# Shaping an antibody interface against Maturase K

A loop proline, its ring flanked by a phenylalanine and an asparagine, marks this site on Maturase K from Rotaria. The binder is an antibody Fv, and residues are numbered sequentially along each chain shown. All structures and binding effects are computed rather than measured, and may be mistaken.

Target sequence: MPVQLKHLFVKKFEWLLYVIHYAADELRKNALTTIQYAEFGIPSCNIGRNESIHIGKNLVSILSTYMPHLHTLQLWRPDDFPWTSLRPNHKYGRYYGPFITRWKRSLSTVESVNDHVTVFEQDLSQLFDQLKEFIFVDICGIIPREKVEPYRLMAQTRFPNSRIDVQLTRFRLWI

Starting Fv: VH: QVQLVQSGAEVKKPGASVKVSCKASGYIKDYRAIHWVRQAPGQGLEWMGYILPNGGFTKYNEKFKGKATMTSDTSASTAYMELSSLRSDDTAVYYCARLPYKARQKSYWGQGTTVTVSS VL: DIVMTQSPSTLSASVGDRVTITCKASQSIYSYLAWYQQKPGKAPKLLISDADSLQSGVPSRFSGSGSGTEFTLTISSLQPDDFATYFCQQYLTVPYTFGQGTKLEIK

Structure prediction before any mutation:
């Protein structure tokens, strides 16, 4: 009898992407359909190569394709809570340090805070739309103090049937 | 089974106010919103806003800001909506409801409270 | 505000007919759509949420479909109990908005 796998832990989400791309078609199609709980680390949306910072944008599409019965998602982030990066791609490796310094400085603006609230709302809305059985998301990350209330207000307005907990290092949302 | 039971019909004169109650037979302390919806005679449904019972967060349809005030009393498992400065075009049936977000969340509607505003 | 437009406004049909009611959103609401049935003097009753998820206790002759901006409610074989007014409602963003309603009448 096949074992029903209900819990998936992968330290780095990009490793799951790798396994999926190289798995046999039969294993890829059905191996994860019983998963109800998943835990991933997602790379920084701000620091790293262009392809690294954009890994998270594929999260919901992968989950909905391979784990359609997922109830619970736990994410670990080295920075902000949204998994879709707002950082532009950089073109020159030798100028990476100055580019990152300018990018990080831009993150403190009111405009950047509002943009991150908007992207996080879109990320969450897609998660709960595409995963019909989904209940609970838990994100460990680090945010500036000024984002706590904007994220809380966004979640309260967008998800009126939910329990919400927003702290400097944690975002939890139950529906 | 949870039921939402509303206060009885009201007849009011222009300029008065009315406070409609909505009592849950079960626990109102779950984290789901209580919505208010109105239906004028022979008309469709209009969403007025909601209140989150825990913490009292409210969100109003802009059309009803200044007209409607939503409150709750979690110890009494009761939500309230007050309408101020009543006019004849405030004549309607007012429902409290728990509206859906996911299919697993059941929807409940109060029986409605008819508010009639006439001189 | 997201405008929800239903068609037709009135539909005449006979017992046993297959009927379809359409709801169009002025912008994408993904699948954040509900269908309600309302009989005279009664509160609305939820039939379908998530565009296509049938509520517990609702007869299987009711079905919903669509995503994005266009949605349909279908009754596969109309019964006498189904003559009522039907509303769609979006719940992606506040203010939540309802369609104007479709009155389903006996022919």
């Amino acid at each position: 009898m096949p074992v029903q796998l209900k819990h998936l832990f992968v330290k780095k989400f990009e490793w799951l992407l790798y396994v999926i791309h190289y798995a046999a078609d039969e294993l890829r199609k059905n191996a994860l359909t019983t998963i109800q709980y998943a835990e991933f680390g997602i790379p920084s949306c701000n620091i790293g190569r262009n392809e690294s910072i954009h890994i998270g944008k594929n999260l919901v599409s992968i989950l909905s394709t391979y784990m359609p019965h997922l109830h619970t998602l736990q994410l670990w982030r080295p920075d902000d809570f949204p998994w879709t990066s707002l950082r532009p791609n950089h073109k020159y490796g030798r100028y990476y340090g100055p580019f990152i310094t300018r990018w990080k400085r831009s993150l403190s603006t009111v405009e950047s805070v509002n943009d991150h609230v908007t992207v996080f709302e879109q990320d969450l809305s897609q998660l709960f739309d595409q995963l019909k059985e989904f209940i609970f998301v838990d994100i460990c990350g680090i945010i500036p103090r000024e984002k706590v209330e904007p994220y809380r207000l966004m979640a309260q307005t967008r998800f009126p049937n939910s329990r919400i907990d927003v702290q400097l290092t944690r975002f939890r949302l139950w529906i | 089974q949870v039921q939402l039971v509303q206060s009885g019909a009201e007849v009011k004169k222009p300029g008065a106010s009315v406070k409609v109650s909505c009592k849950a037979s079960g626990y109102i302390k779950d984290y789901r919103a209580i919505h208010w919806v109105r239906q004028a005679p022979g008309q469709g449904l209009e969403w007025m806003g909601y209140i989150l019972p825990n913490g009292g967060f409210t969100k109003y349809n802009e059309k009803f800001k200044g007209k409607a005030t939503m409150t709750s009393d979690t110890s009494a498992s009761t939500a309230y909506m007050e309408l101020s400065s009543l006019r004849s075009d405030d004549t309607a049936v007012y429902y409290c409801a728990r509206l859906p977000y996911k299919a697993r969340q059941k929807s409940y509607w109060g029986q409605g409270t008819t508010v009639t505003v006439s001189s | 505000d997201i405008v929800m437009t239903q068609s037709p406004s009135t539909l005449s049909a006979s017992v046993g007919d297959r009927v379809t009611i359409t709801c169009k959103a002025s912008q994408s609401i993904y699948s954040y759509l509900a269908w309600y049935q309302q009989k005279p003097g009664k509160a609305p009753k939820l039939l379908i949420s998530d565009a296509d998820s049938l509520q517990s206790g609702v007869p299987s002759r009711f079905s919903g479909s669509g995503s994005g901006t266009e949605f349909t409610l279908t009754i596969s074989s109309l019964q006498p109990d189904d003559f009522a007014t039907y509303f769609c409602q979006q719940y992606l963003t506040v203010p939540y908005t309802f369609g104007q309603g479709t009155k389903l009448e006996i022919k």

Each design is compared with its parent, the best design so far.

## 1. VH L99Y/VL V94Q

The binder bearing VH L99Y/VL V94Q is predicted to engage the target far less tightly than the parent does. Originally, the VH Leu99 backbone hydrogen-bonds to target Asn161, and VL Val94 grazes target Thr157. The variant cannot be placed reliably, and neither swap can be blamed alone.

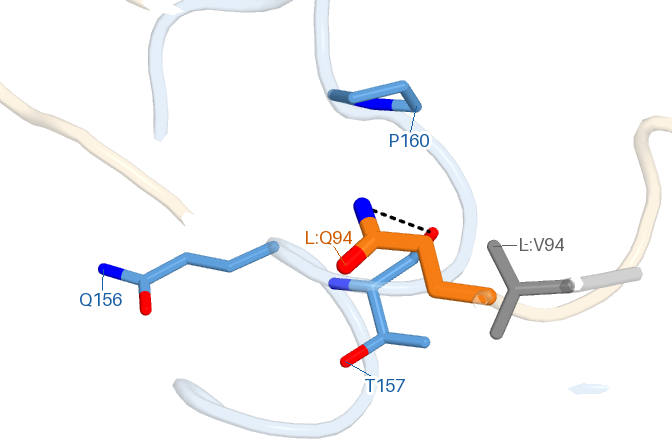
VL V94Q near target Gln156, Thr157 and Pro160, with the old side chain gray, the new one orange and target residues blue. Each close-up shows one of several predicted models, with close polar atoms joined by dashes; the discussion ignores those that don't recur across predictions.

## 2. VH Y101I

The swap is VH Y101I, and the predicted verdict is strongly destabilizing for binding. The parent's tyrosine hydrogen-bonds to target Arg158 and rests against Arg158, Phe159, Asn161 and Ile175. No dependable structure emerges, but isoleucine probably cannot span that patch.

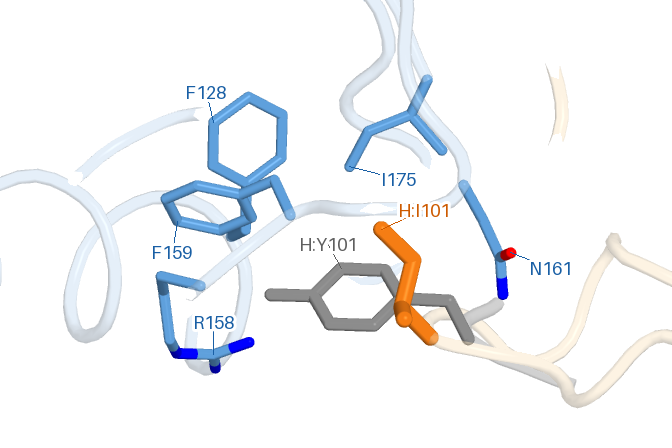
VH Y101I among target Arg158, Phe159, Asn161 and Ile175.

## 3. VL Y30D

In the models, VL Y30D appears to compromise binding severely. The tyrosine lies against target Asp129, so aspartate may bring like charges together, although the variant's placement is uncertain.

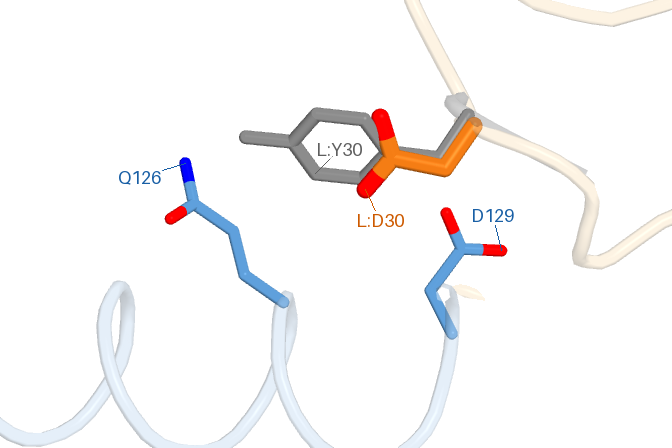
VL Y30D, overlaid on the parent's pose, beside target Gln126 and Asp129.

## 4. VL S31R

For VL S31R, predicted binding is far lower. The serine's backbone hydrogen-bonds to target Asp129. Arginine might seem a natural partner for that acid, yet it yields no trustworthy pose, perhaps because of its bulk.

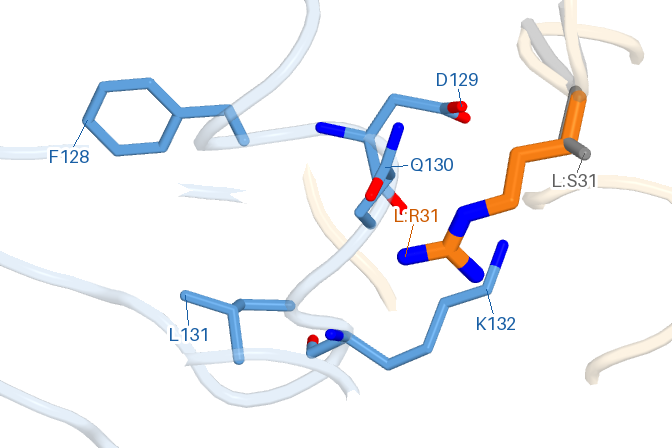
VL S31R, overlaid on the parent's pose, near target Asp129 and Lys132.

## 5. VH Y101T

The binder bearing VH Y101T is expected to hold the target far less tightly than the parent does. Threonine keeps a hydroxyl but probably lacks the reach to target Arg158 and the breadth to cover Phe159. Its own contacts remain unresolved.

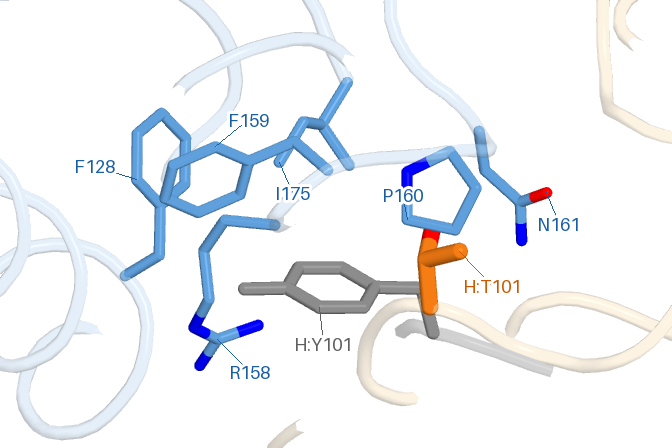
VH Y101T, overlaid on the parent's pose, near target Arg158 and Phe159.

## 6. VH Y101Q

With VH Y101Q, the computed verdict is strongly destabilizing for binding. Glutamine offers length and hydrogen bonding but gives no reliable pose, suggesting that the ring against target Phe159 and Ile175 matters.

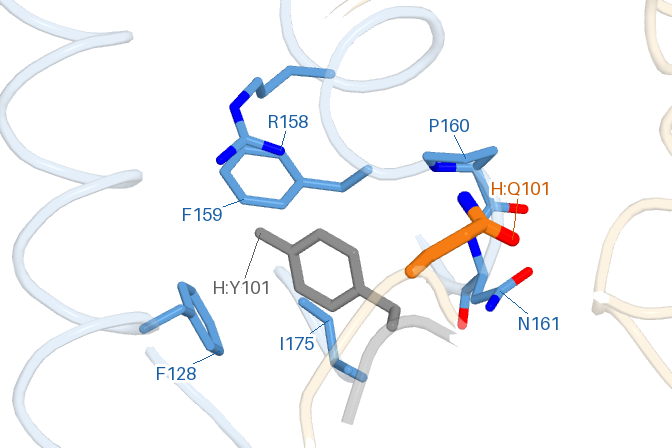
VH Y101Q, overlaid on the parent's pose, near target Phe159 and Ile175.

## 7. VL S31N/Y32K

As modelled, VL S31N/Y32K appears to weaken binding greatly. Both original residues hydrogen-bond with target Asp129, and VL Tyr32 also bonds to target Arg158 and the Ser125 backbone. Disrupting this network is a plausible cause, but the new contacts and each swap's share are unknown.

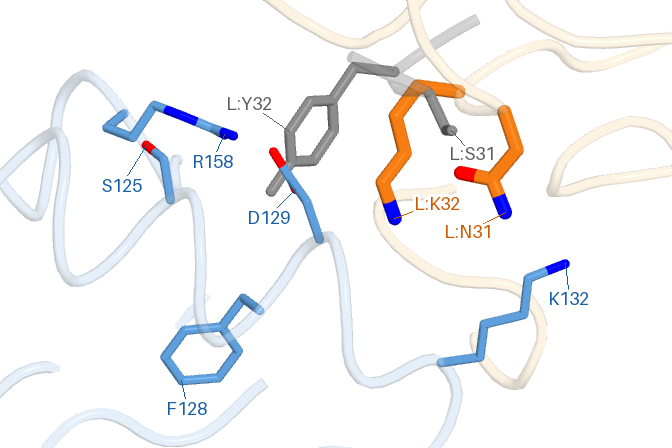
VL S31N/Y32K beside target Ser125, Asp129 and Arg158.

## 8. VH G55D

For VH G55D, predicted binding is higher. Glycine makes no lasting contact, whereas aspartate hydrogen-bonds to target Gln156, whose amide suits a carboxylate partner. That bond may explain the gain, though contacts also shift elsewhere: VH Arg32 engages more of the target and VH Tyr101 less. This design becomes the parent.

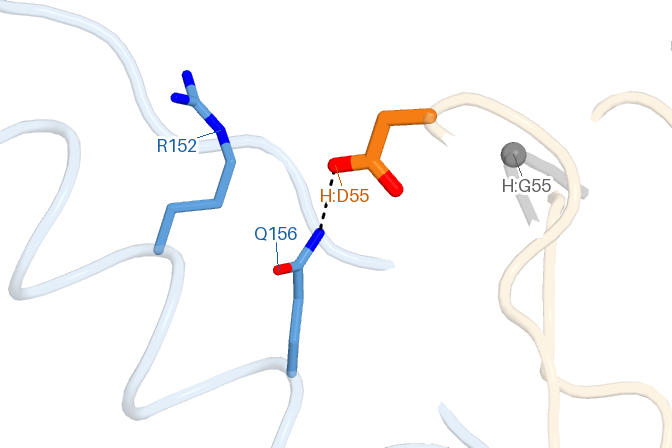
VH G55D near target Arg152 and Gln156.

## 9. VL Y32P/L92N

The binder bearing VL Y32P/L92N is predicted to grip far less tightly than the parent does. VL Tyr32 leans on and hydrogen-bonds to target Asp129, while VL Leu92 brushes target Arg158. Proline removes the phenol and may distort the loop, but the pose is uncertain and the swaps are not separated.

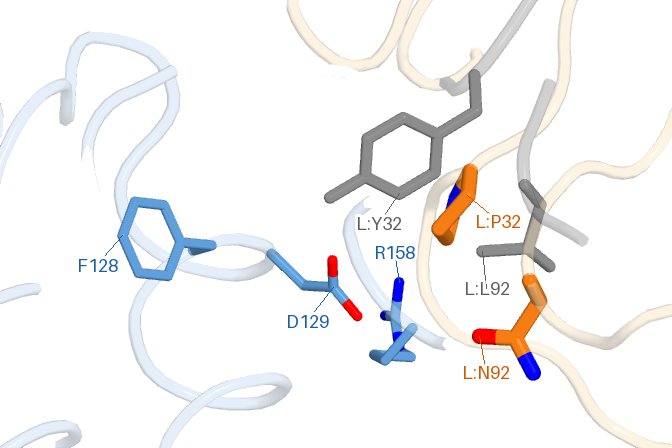
VL Y32P/L92N near target Phe128, Asp129 and Arg158.

## 10. VH R32Y/L52R

The swaps are VH R32Y/L52R, and the predicted verdict is stabilizing for binding. VH Tyr32 still touches target Asn161 but gives up arginine's hydrogen bonds to the target backbone. VH Arg52 trades leucine's packing against target Gln156 and Pro160 for bonds to the Pro160 and Ser162 backbone, a natural role for a long hydrogen-bond donor. Either swap could drive the gain, and both carry forward.

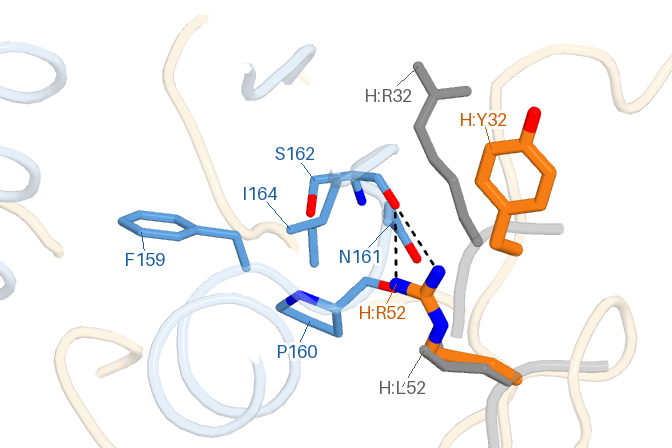
VH R32Y/L52R near target Pro160, Asn161 and Ser162, with the old binder overlaid on the new pose.

## 11. VH Y32A

In the models, VH Y32A appears neutral. Alanine only skims target Asn161, where tyrosine rests against it. The preceding gain therefore probably reflects adding VH Arg52 or removing VH Arg32 more than adding the ring. The parent keeps tyrosine.

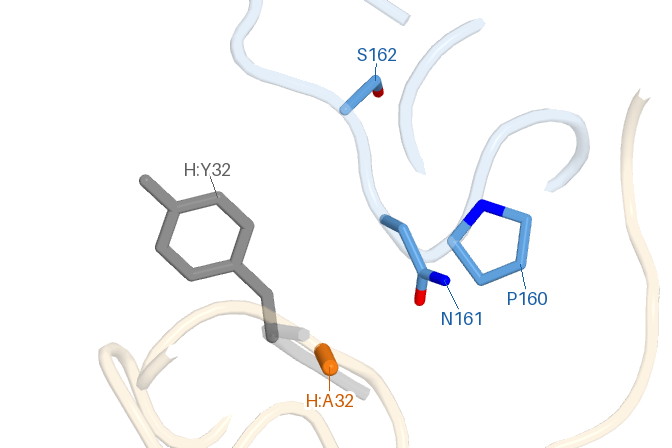
VH Y32A beside target Pro160, Asn161 and Ser162.

## 12. VH D30N

For VH D30N, predicted binding is about steady. Neither residue holds a target contact, and new hydrogen bonds from VH Arg104 to the target backbone bring no clear net benefit. The parent stands.

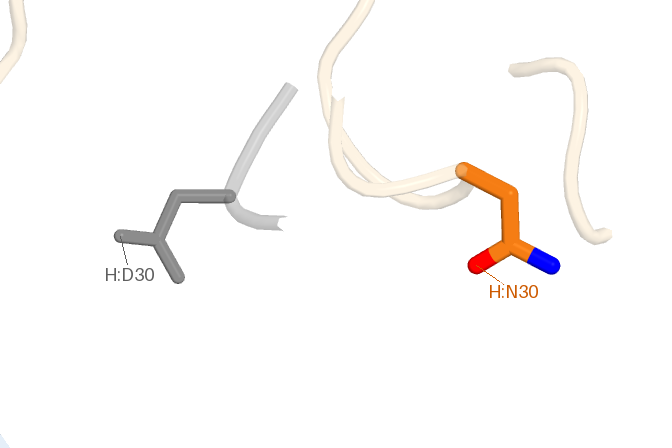
VH D30N, with the old binder overlaid on the new pose and no target residue close enough to draw.

## 13. VH F57G/VL Y96L

The binder bearing VH F57G/VL Y96L is expected to engage less tightly than the parent does. VH Phe57 covers target Leu153, Gln156 and Thr157, whereas glycine hardly reaches Gln156. The VL swap loses glancing contacts with target Arg158 and Pro160. Uncovering the helix is a plausible cost, though either swap may contribute.

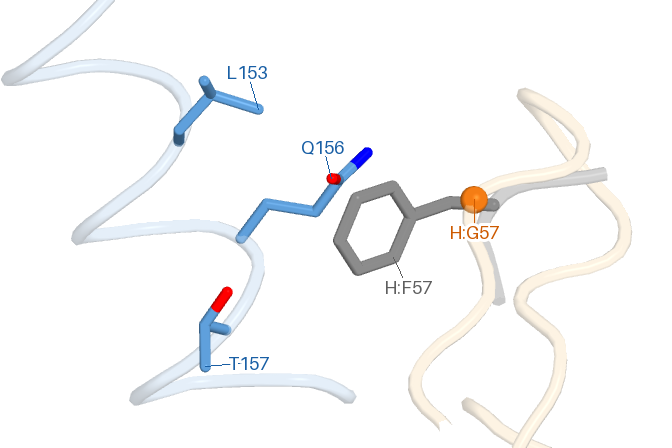
VH F57G beside target Leu153, Gln156 and Thr157.

## 14. VH D30L

With VH D30L, the computed verdict is stabilizing for binding. Neither residue contacts the target consistently, while VH Arg52 switches from hydrogen bonding to packing at target Pro160. These contacts do not explain the gain, and the neutral asparagine swap argues against charge removal alone. This design becomes the parent.

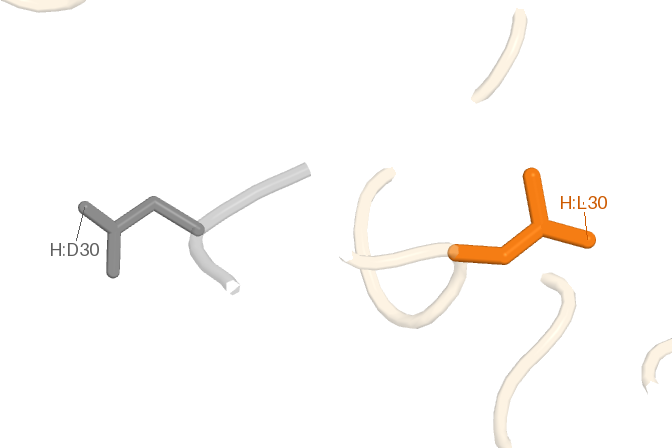
VH D30L, with the old binder overlaid on the new pose and no target residue close enough to draw.

## 15. VL S31F

As modelled, VL S31F appears to compromise binding severely. Phenylalanine presses against target Asp129, but the backbone hydrogen bond to that residue disappears. Together with the arginine result, this suggests that bulk disturbs a close polar fit.

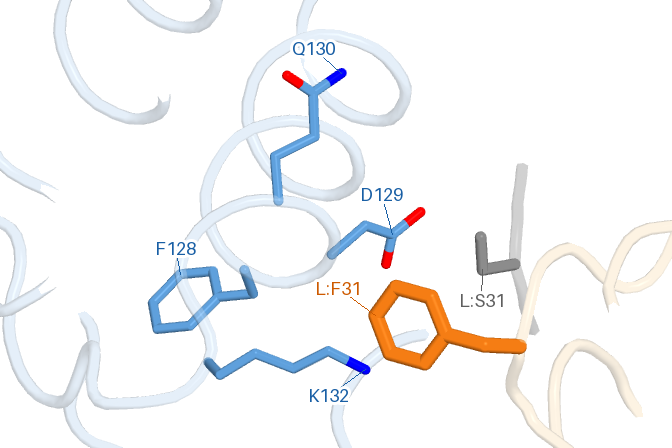
VL S31F near target Phe128, Asp129 and Lys132.

## 16. VH Y101W

For VH Y101W, predicted binding is lower. In this parent, tyrosine nestles against target Phe159, Pro160, Asn161 and Ile175. Tryptophan keeps Phe159 and Ile175 but exchanges the others for Phe128 and Arg158. The larger ring seems only a partial substitute.

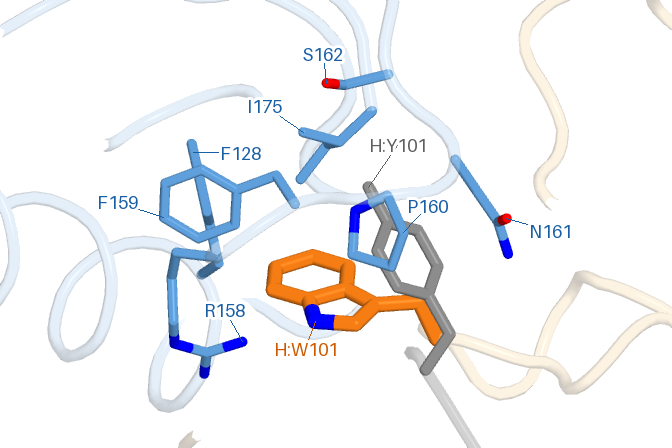
VH Y101W among target Phe128, Arg158, Phe159 and Ile175.

## 17. VH Y101L/A103K

The binder bearing VH Y101L/A103K is predicted to engage far less tightly than the parent does. The pose shifts, and leucine keeps target Pro160 and Asn161 but loses Phe159 and Ile175. VH Lys103 loses alanine's contact with target Lys132, possibly through charge repulsion. Both swaps may share the cost.

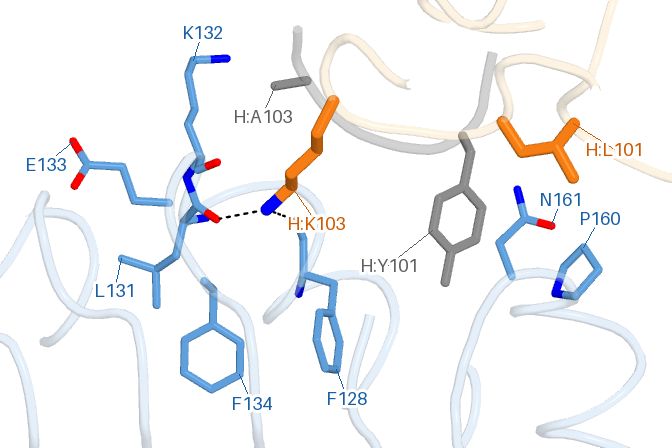
VH Y101L/A103K near target Lys132, Pro160 and Asn161.

## What the target wants

The best design overall is design 14, carrying VH D30L/R32Y/L52R/G55D, with predicted binding far better than that of the starting Fv.

Final Fv: VH: QVQLVQSGAEVKKPGASVKVSCKASGYIKLYYAIHWVRQAPGQGLEWMGYIRPNDGFTKYNEKFKGKATMTSDTSASTAYMELSSLRSDDTAVYYCARLPYKARQKSYWGQGTTVTVSS VL: DIVMTQSPSTLSASVGDRVTITCKASQSIYSYLAWYQQKPGKAPKLLISDADSLQSGVPSRFSGSGSGTEFTLTISSLQPDDFATYFCQQYLTVPYTFGQGTKLEIK

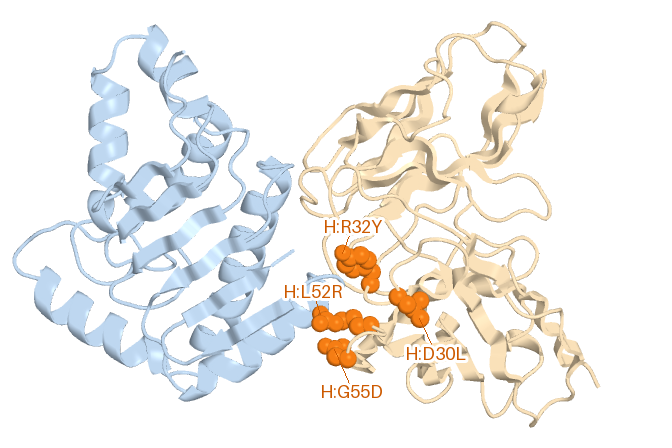
The final complex, with the target pale blue, the binder pale orange and side chains that differ from the start as orange spheres.

The predictions favor tyrosine at VH 101, covering target Phe159 to Asn161 and Ile175, and a small serine between tyrosines at VL 30 to 32, around target Asp129. They also favor aspartate at VH 55, although its bond to target Gln156 does not persist in the final model, and leucine at VH 30, for unclear reasons. Paired swaps give more tentative support to VH Arg52 along the target's proline loop, VH Phe57 over the adjoining helix and VH Ala103 beside target Lys132. VH 32 accepts either tyrosine or alanine.

The models argue against replacing VH Tyr101, even with tryptophan, putting an acid at VL 30 or adding bulk at VL 31. Removing the ring of VL Tyr32 also looks risky, though it is tested only alongside other swaps.